# Fitting a nanobody to an SMI1/KNR4 family protein

The nanobody covers a patch of strands and loops on an SMI1/KNR4 family protein from Cloacibacterium, where aromatic and leucine side chains lie among acidic and polar ones.

Target sequence: MNYIIQKLKNLPYHTHLGSLLKPIESELKEYQFLITDYLFLSPEKDLPIQNFSSNYEIFDAENFLDLAQKDVKFNYGYFAAIPKDKEIVLDLENLPYVEGNPEIWYNDFLRDDAEIEIYAYDGSYSLIKFKNSKLSNTFAEYFPEAELLDNFQF

Starting nanobody: QVQLVESGGGLVQAGGSLRLSCAASGRTDSIRAMGWFRQAPGKEREIVGAITSDGRYTYYADSVRGRVTISRDYAQNTVYLQMNSLKPEDTAVYYCAAKLRRGNGQNSDPDGAAYWGQGTQVTVSS

Predicted structure:
């Protein structure tokens, strides 16, 4: 099941990844992370990402979780957890994107190789999609403010 | 496909103020954020600040926080950088940049995240 969070009851701010991923954090070690289409605000000086730099980043789980704990507010961003044993193949002309992409609001994944997809939208919404129902249930139990994406009205 | 033109640079005494302008033209509907960067001689280009295309969010680098304000004029597709309490260390070429939305093949720069203007010189004398 897939979720959207519009209200900030259990997050310090929209889209702090570390807080969002807290309930499933121990399960993330088996993934690598593709990050695309991001724009963020942060007081941090030494981030492994830069606004206006590259079109994508790929992190192992350790480096991604280190980033996720930083004081970083994503106004936009696409984040995919991909099994670490898979080769990531990118089409640089068709990278996953968030702003202006109607597909993020439906249950389908943008990438077939992703097991979890996270979308930061407009600094106001955190969307998360799961292929694994155990992870999705754990997430929903931890975040009572989360709504089913199927029930979200524009 | 996006053109950015900076203006408003020049010579100013320390403690003074300047307002830089960046006018965007072309496919401005594809812009998600505009930013100001600067590069002093022998230094790497660094971000000064940025604003989202809807004006709802702004960012400022620590080195200029409290001394600069970014704003925009929606009707003219123009972003401003108001700089106050200028120091000789602020001497640099200031660049405007635009970060585009990704779309169905509309973003044709797979290696770059931004379009850049030509730059405008700011010189702060003591």
């Amino acid at each position: 099941m897939n979720y959207i969070i519009q209200k900030l009851k259990n997050l310090p701010y929209h889209t702090h990844l570390g807080s969002l991923l807290k309930p499933i954090e121990s399960e993330l070690k088996e993934y690598q992370f593709l990050i695309t289409d991001y724009l963020f605000l942060s007081p941090e000086k030494d981030l492994p990402i830069q606004n206006f730099s590259s079109n994508y980043e790929i992190f192992d789980a350790e480096n991604f979780l280190d980033l996720a704990q930083k004081d970083v507010k994503f106004n936009y961003g696409y984040f995919a957890a991909i099994p670490k044993d898979k080769e990531i193949v990118l089409d640089l002309e068709n990278l996953p994107y968030v702003e202006g992409n109607p597909e993020i609001w439906y249950n389908d994944f943008l990438r077939d190789d992703a097991e979890i997809e996270i979308y930061a939208y407009d600094g106001s919404y955190s969307l998360i999609k799961f292929k694994n129902s155990k992870l999705s249930n754990t997430f929903a139990e931890y975040f009572p403010e989360a709504e089913l994406l199927d029930n979200f009205q524009f | 496909q996006v053109q950015l033109v900076e203006s408003g640079g020049g010579l100013v005494q320390a403690g003074g103020s300047l307002r830089l302008s960046c006018a965007a033209s072309g496919r401005t509907d594809s812009i998600r954020a505009m930013g100001w960067f600067r590069q002093a001689p022998g230094k790497e280009r660094e971000i000064v600040g940025a604003i989202t295309s809807d004006g709802r969010y702004t960012y400022y680098a620590d080195s200029v926080r409290g001394r600069v304000t970014i704003s925009r004029d929606y009707a003219q597709n123009t972003v401003y950088l108001q700089m106050n309490s200028l120091k000789p260390e602020d001497t640099a070429v200031y660049y405007c940049a635009a970060k585009l939305r990704r779309g169905n093949g509309q973003n044709s720069d797979p290696d770059g995240a931004a379009y850049w203007g030509q730059g405008t010189q700011v010189t702060v004398s003591s």

All structures and binding changes here are computed by a model, not measured. Residues are numbered sequentially along each chain, without an antibody scheme. Each round mutates the parent sequence, meaning the best nanobody so far.

At the start, binder F37, A50, A97, K99 and A114 surround target F52. Of the binder's three CDR loops, CDR1 meets target D37, L39 and E99, CDR2 covers L41, N75 and D122, and CDR3 extends to the target loop from L92 to E99.

## The CDR loops and their polar contacts

How does the binder with R32K, D109I and G112R compare with the parent sequence?

It probably underperforms and is set aside. Binder R32 forms salt bridges with target D37 and E99, and the G112 backbone hydrogen-bonds to target N55, while D109 has no steady partner. The variant cannot be placed reliably, so its contacts are unknown.

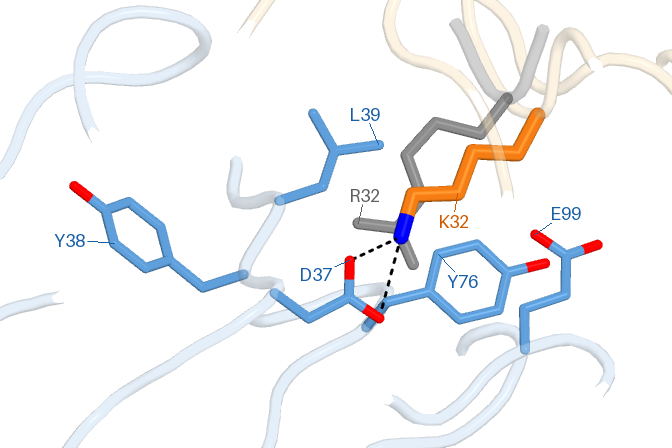
R32K near target D37 and E99, with the old side chain gray, the new one orange and target residues blue. Each close-up shows one of several predicted models, with close polar atoms joined by dashes; some don't hold up in repeat predictions, and the text doesn't count them.

What do Y57W, R102I and N104K do to the interaction?

They tighten it in the prediction and are carried forward. Binder W57 still lies against target L41 and N75 but loses a hydrogen bond to D122. Binder I102 gives up one to target L92 and packs against D37 and N55 as well as L95 and Y97, whose nonpolar surfaces may suit isoleucine. Binder K104 only grazes the target, while K99 gains a hydrogen bond to the target N51 backbone. No single mutation can take the credit.

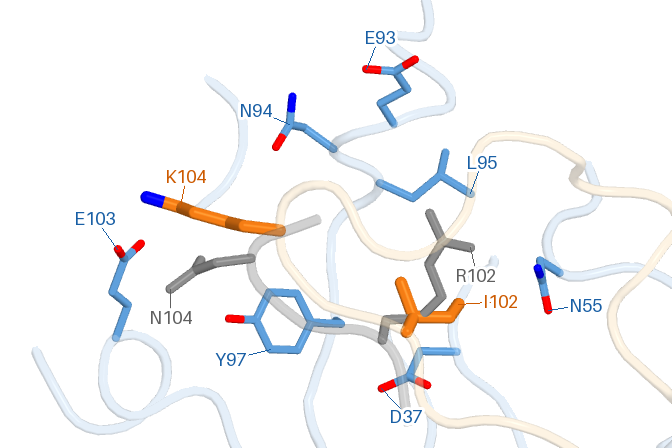
R102I and N104K near target D37, N55, L95 and Y97.

Are M34V, A97Y and R101Y together beneficial, detrimental or neutral?

They are predicted to be strongly detrimental. No dependable pose emerges, but tyrosine may overfill the space between binder A97 and target F52, and it cannot replace binder R101's salt bridge to target E99. Binder M34 has only a glancing contact to lose.

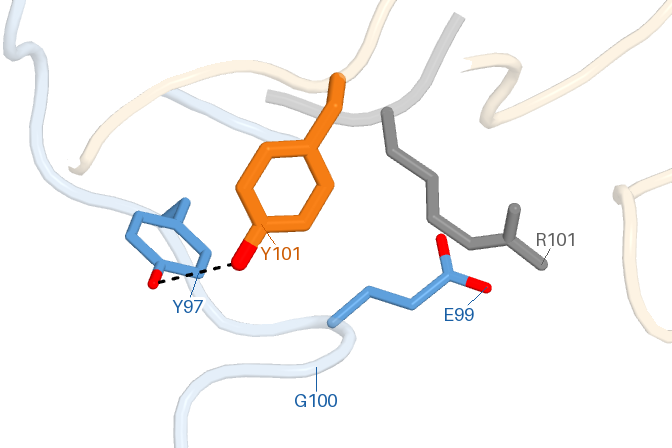
R101Y near target Y97, E99 and G100.

Do T52P, D111P and A114G gain or sacrifice binding strength?

They sacrifice a great deal of predicted strength, leaving the pose uncertain. Binder T52 and D111 only brush the target, so the prolines may act by distorting their loops. Glycine removes the methyl group that binder A114 rests against target F52.

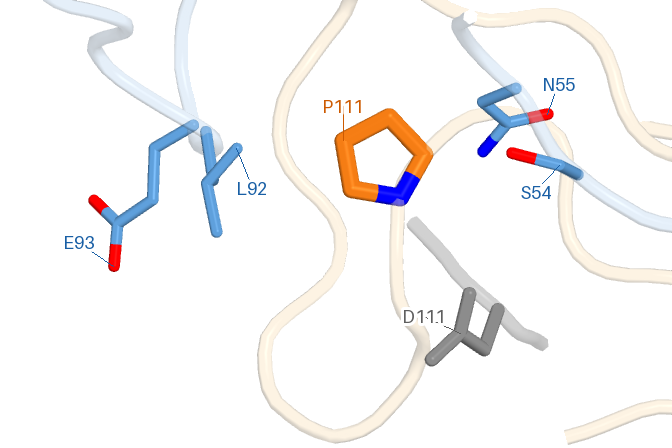
D111P laid onto the parent's pose, near target S54, N55, L92 and E93.

Would R32L, N107K and P110G strengthen, weaken or preserve binding?

They weaken it, by this estimate. Binder L32 touches target E99 without arginine's salt bridges, K107 settles against target E93, and position 110 remains without a steady partner. Binder K99 also loses its hold on target N51.

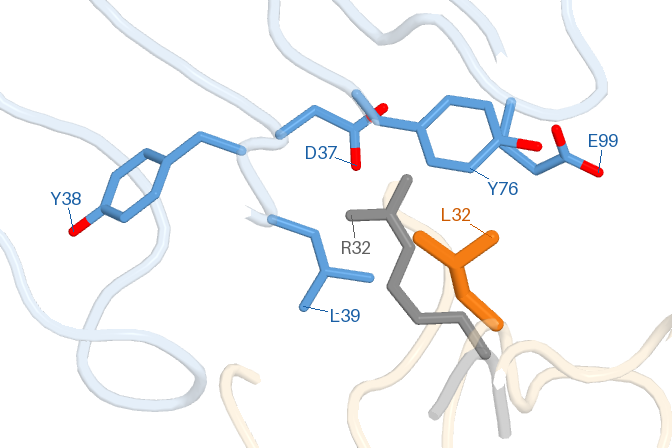
R32L near target D37, Y76 and E99.

How does the binder fare with R32S, I102T and K104T?

It probably falls short of the parent sequence. The pose shifts: binder S32 loses the salt bridges, T102 leaves target L95 and Y97 for E93, and T104 stays peripheral. Binder K99 trades target N51 for a salt bridge with D37, apparently too little compensation.

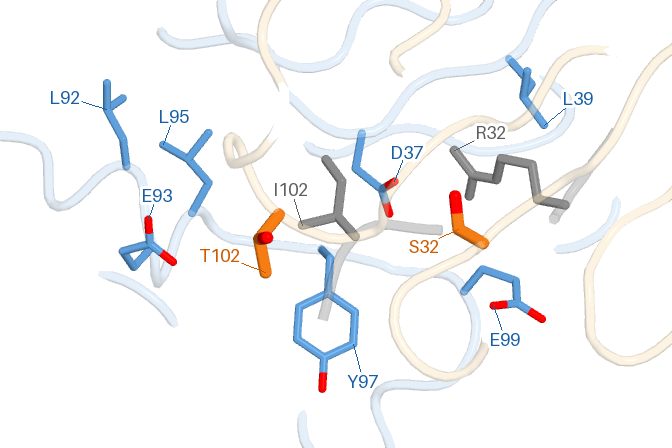
I102T and R32S near target D37, E93, L95, Y97 and E99.

## CDR3 against target F52, Y97 and E99

What happens to the interaction with A97I, K99L and A114Y?

It is predicted to loosen greatly, with no reliable pose. All three binder positions border target F52, where larger side chains at 97 and 114 may not fit. Leucine also lacks the amine that can bond to the target N51 backbone.

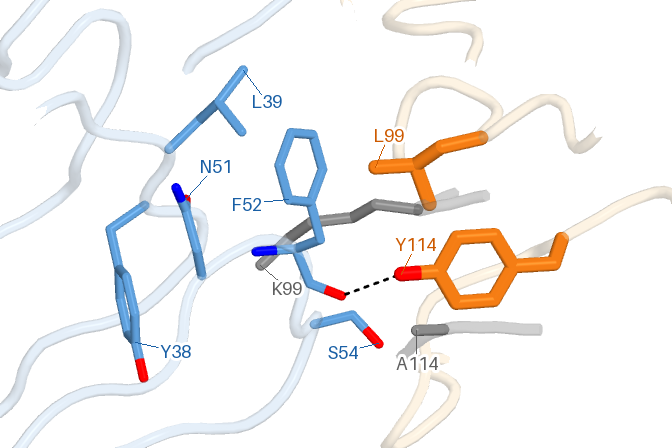
K99L and A114Y near target N51 and F52.

Do R101H, S108W and D111N count as beneficial, detrimental or neutral?

The model finds them detrimental. Binder H101 packs against target Y97, E99 and G100 and bonds to the E99 backbone, but the salt bridge is gone, suggesting that charge matters more here than added contact. Binder positions 108 and 111 lose their faint contacts.

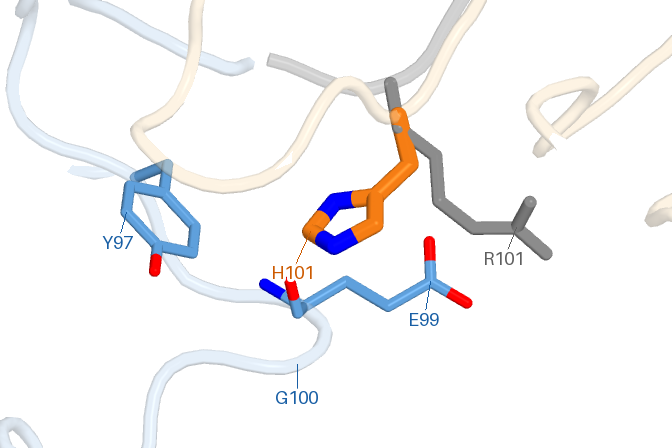
R101H near target Y97, E99 and G100.

Is binding strength gained or sacrificed with R32W, A97V and I102F?

Much is sacrificed in the prediction, and the new contacts cannot be resolved. Tryptophan removes the charge facing target D37 and E99, while valine may crowd target F52 and phenylalanine may fit poorly against target L95 and Y97.

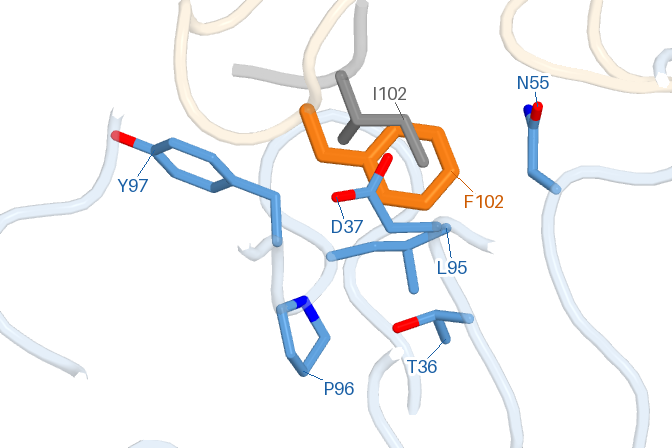
I102F near target D37, N55, L95 and Y97.

Are M34T, G103R and A113S likely to strengthen, weaken or preserve binding?

They strengthen it, by this estimate, and join the parent sequence. Their own contacts do not explain why: all three touch the target lightly, and binder position 113 loses a backbone hydrogen bond with target S53. The benefit may be indirect, since binder K99 and N107 gain hydrogen bonds to the backbones of target S54 and L92.

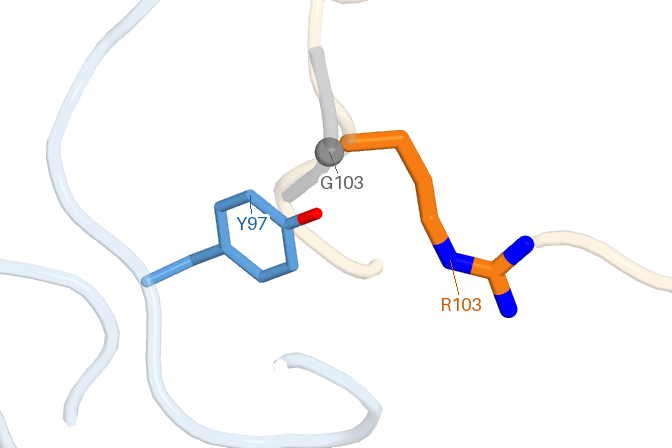
G103R near target Y97.

How does a variant with R32Y, R103W and G112V compare with its parent?

It probably does far worse, and it has no trustworthy pose. Binder R103 and G112 only skim the target, whereas R32 pairs with target D37 and E99. Losing positive charges near this acidic surface may hurt, as may losing glycine's flexibility.

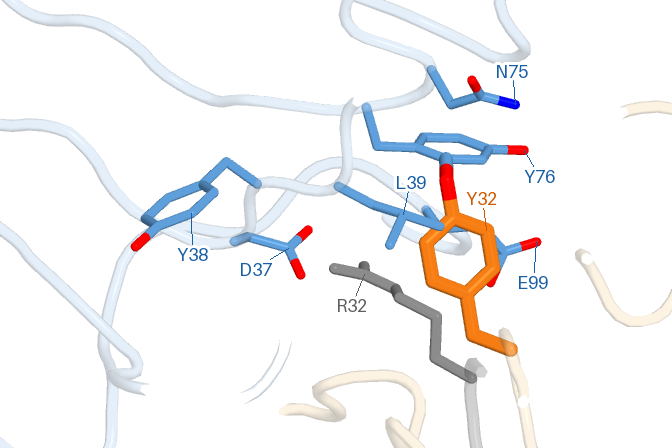
R32Y near target D37, L39 and E99.

What effect do T58D, A98N and R101Q have on the interaction?

They are expected to loosen it. Neutral binder Q101 scarcely reaches target E99, losing arginine's packing and salt bridge, and binder R32 loses a hydrogen bond to target D37. Binder positions 58 and 98 stay marginal, and new contacts from K104 and D109 apparently do not compensate.

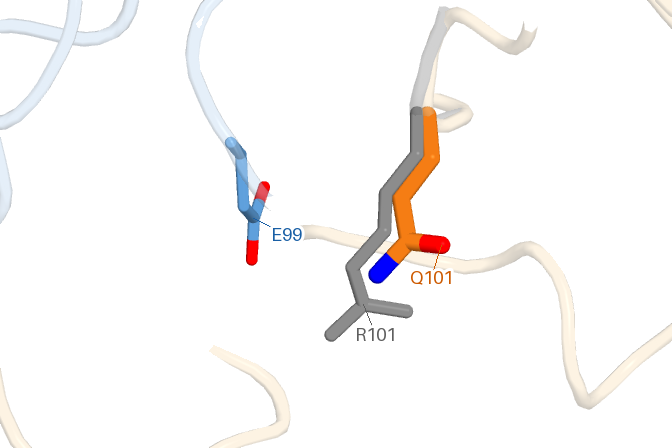
R101Q near target E99.

Is the combination of R32L, L100P and N107K beneficial, detrimental or neutral?

It is predicted to be beneficial and is carried forward. Binder L32 gives up the salt bridges and rests on target E99, while K107 exchanges hydrogen bonds to target N55 and L92 for packing against E93. Binder R103 now forms a salt bridge with target E99, and S108 gains a backbone hydrogen bond with target L92, though some neighboring contacts lapse.

Binder P100 has no steady target contact but may shape CDR3 favorably. R32L and N107K also appear in the losing round with P110G, on a different parent, so proline's role is not isolated.

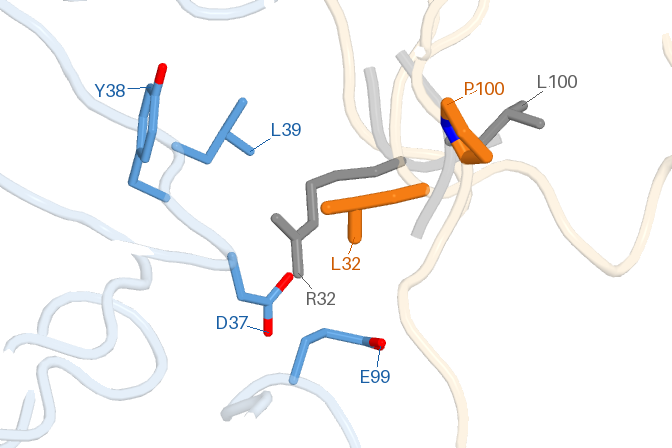
R32L and L100P near target D37, L39 and E99.

Do I102H, P110V and A114L add binding strength or sacrifice it?

Predicted strength falls sharply. Binder H102 keeps target Y97 but loses D37 and L95, and V110 loses proline's packing against target Y56 and L92. Binder L114 still meets target F52. Poorer nonpolar fit along CDR3 is a plausible cause.

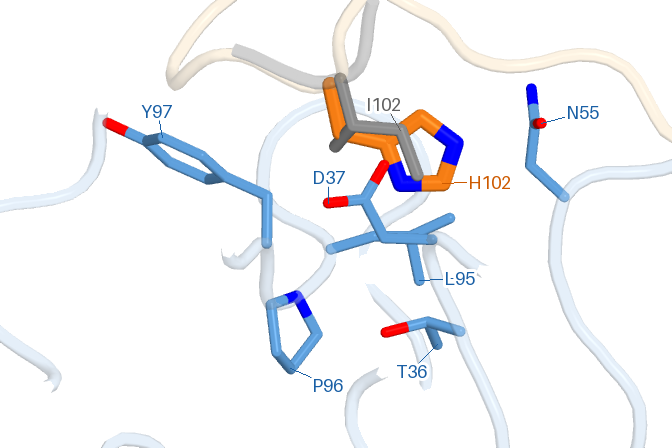
I102H near target D37, L95 and Y97.

## CDR2 and its neighbors at the interface

Should T52Y, R101N and S113E strengthen, weaken or preserve binding?

They weaken it greatly, by this estimate, and no clear pose results. Asparagine cannot keep the salt bridge to target E99. At the two lightly touching positions, tyrosine may crowd target L39, and glutamate brings negative charge toward an acidic surface.

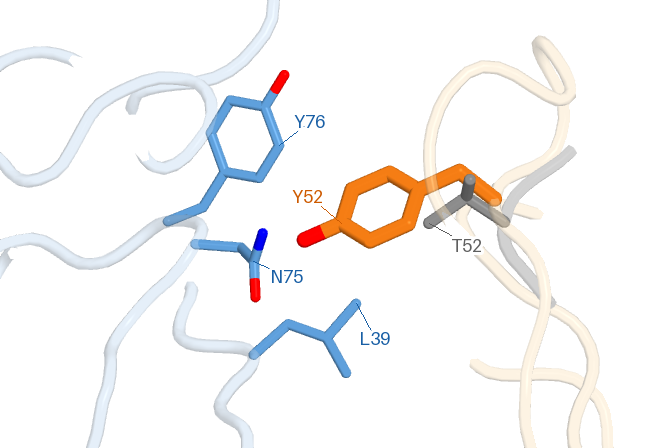
T52Y near target L39, N75 and Y76.

How does the binder perform with T58Y, R101Y and D111E?

It probably trails the parent sequence. Binder Y101 lies against target E99 without pairing with its charge, and binder K99 loses its bond to target N51. Binder positions 58 and 111 remain peripheral, and a new salt bridge from K104 to target E103 seems insufficient to offset the losses.

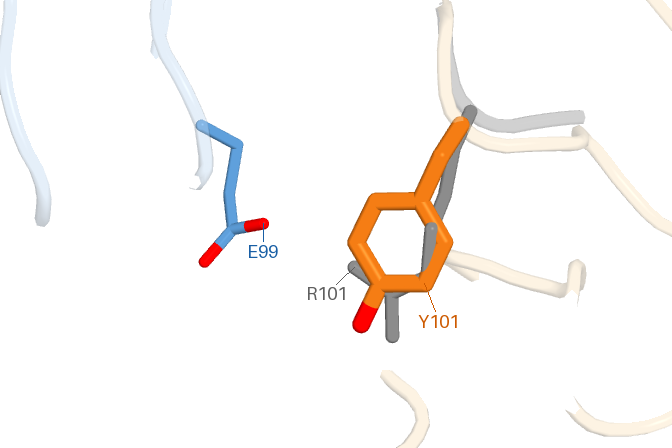
R101Y near target E99.

How does the interaction respond to G35K, R56I and A97R?

It loosens greatly in the model, which cannot settle on a pose. Long, charged side chains replace small ones beside target F52, where they probably lack room. Isoleucine also removes binder R56's salt bridge to target D122.

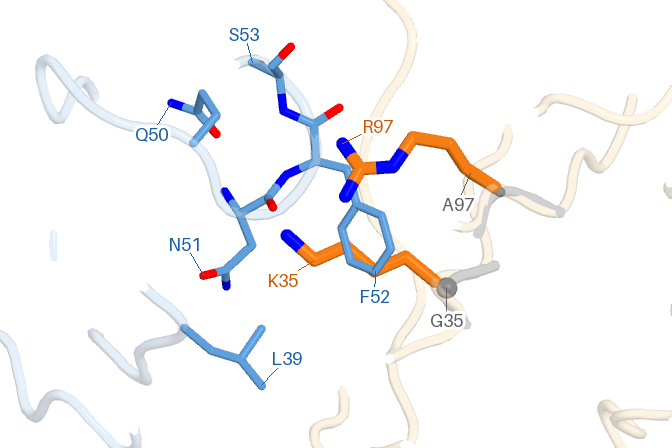
G35K and A97R laid onto the parent's pose, near target L39, N51 and F52.

Are G35S, R56K and G112F beneficial, detrimental or neutral as a set?

They are computed to be strongly detrimental. Binder S35 packs against target F52, but K56 loses the salt bridge to target D122 despite keeping its charge, perhaps lacking arginine's reach. Binder F112 makes only slight contact, as glycine does, and K99 loses its bond to target N51.

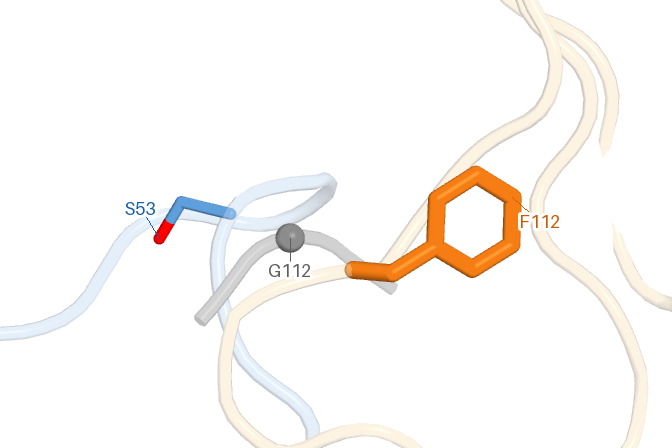
G112F near target S53.

## The whole interface

The best design carries R32L, M34T, Y57W, L100P, R102I, G103R, N104K, N107K and A113S. It is predicted to bind far better than the starting nanobody, with moderate confidence in the modelled interface.

Its sequence: QVQLVESGGGLVQAGGSLRLSCAASGRTDSILATGWFRQAPGKEREIVGAITSDGRWTYYADSVRGRVTISRDYAQNTVYLQMNSLKPEDTAVYYCAAKPRIRKGQKSDPDGSAYWGQGTQVTVSS

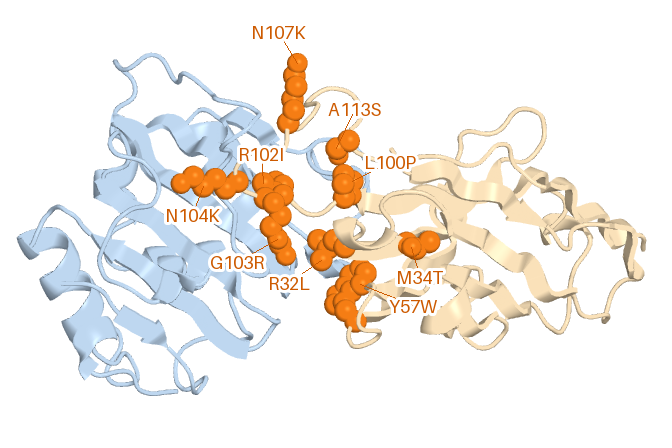
The final complex, with the target pale blue, the binder pale orange and side chains that differ from the start as orange spheres.

The predictions favor a close fit around target F52, supplied by binder F37, A50, A114 and K99, which also bonds to target N51. They favor aromatic W57 and Y59 over target L41, aliphatic I102 against target L95 and Y97, and P110 against target Y56 and L92. Arginines suit the acidic sites, with binder R56 facing target D122 and binder R101 and R103 facing target E99. Backbone hydrogen bonds from binder G105 and S108 hold CDR3 along target E93 and L92.

Because the mutations come in groups, what to avoid is an inference. The predictions disfavor enlarging binder A97, G112 or A114, and replacing R56, R101 or I102. Binder position 32 can give up its charge, but the only favored example comes with a CDR3 that gains another salt bridge to target E99.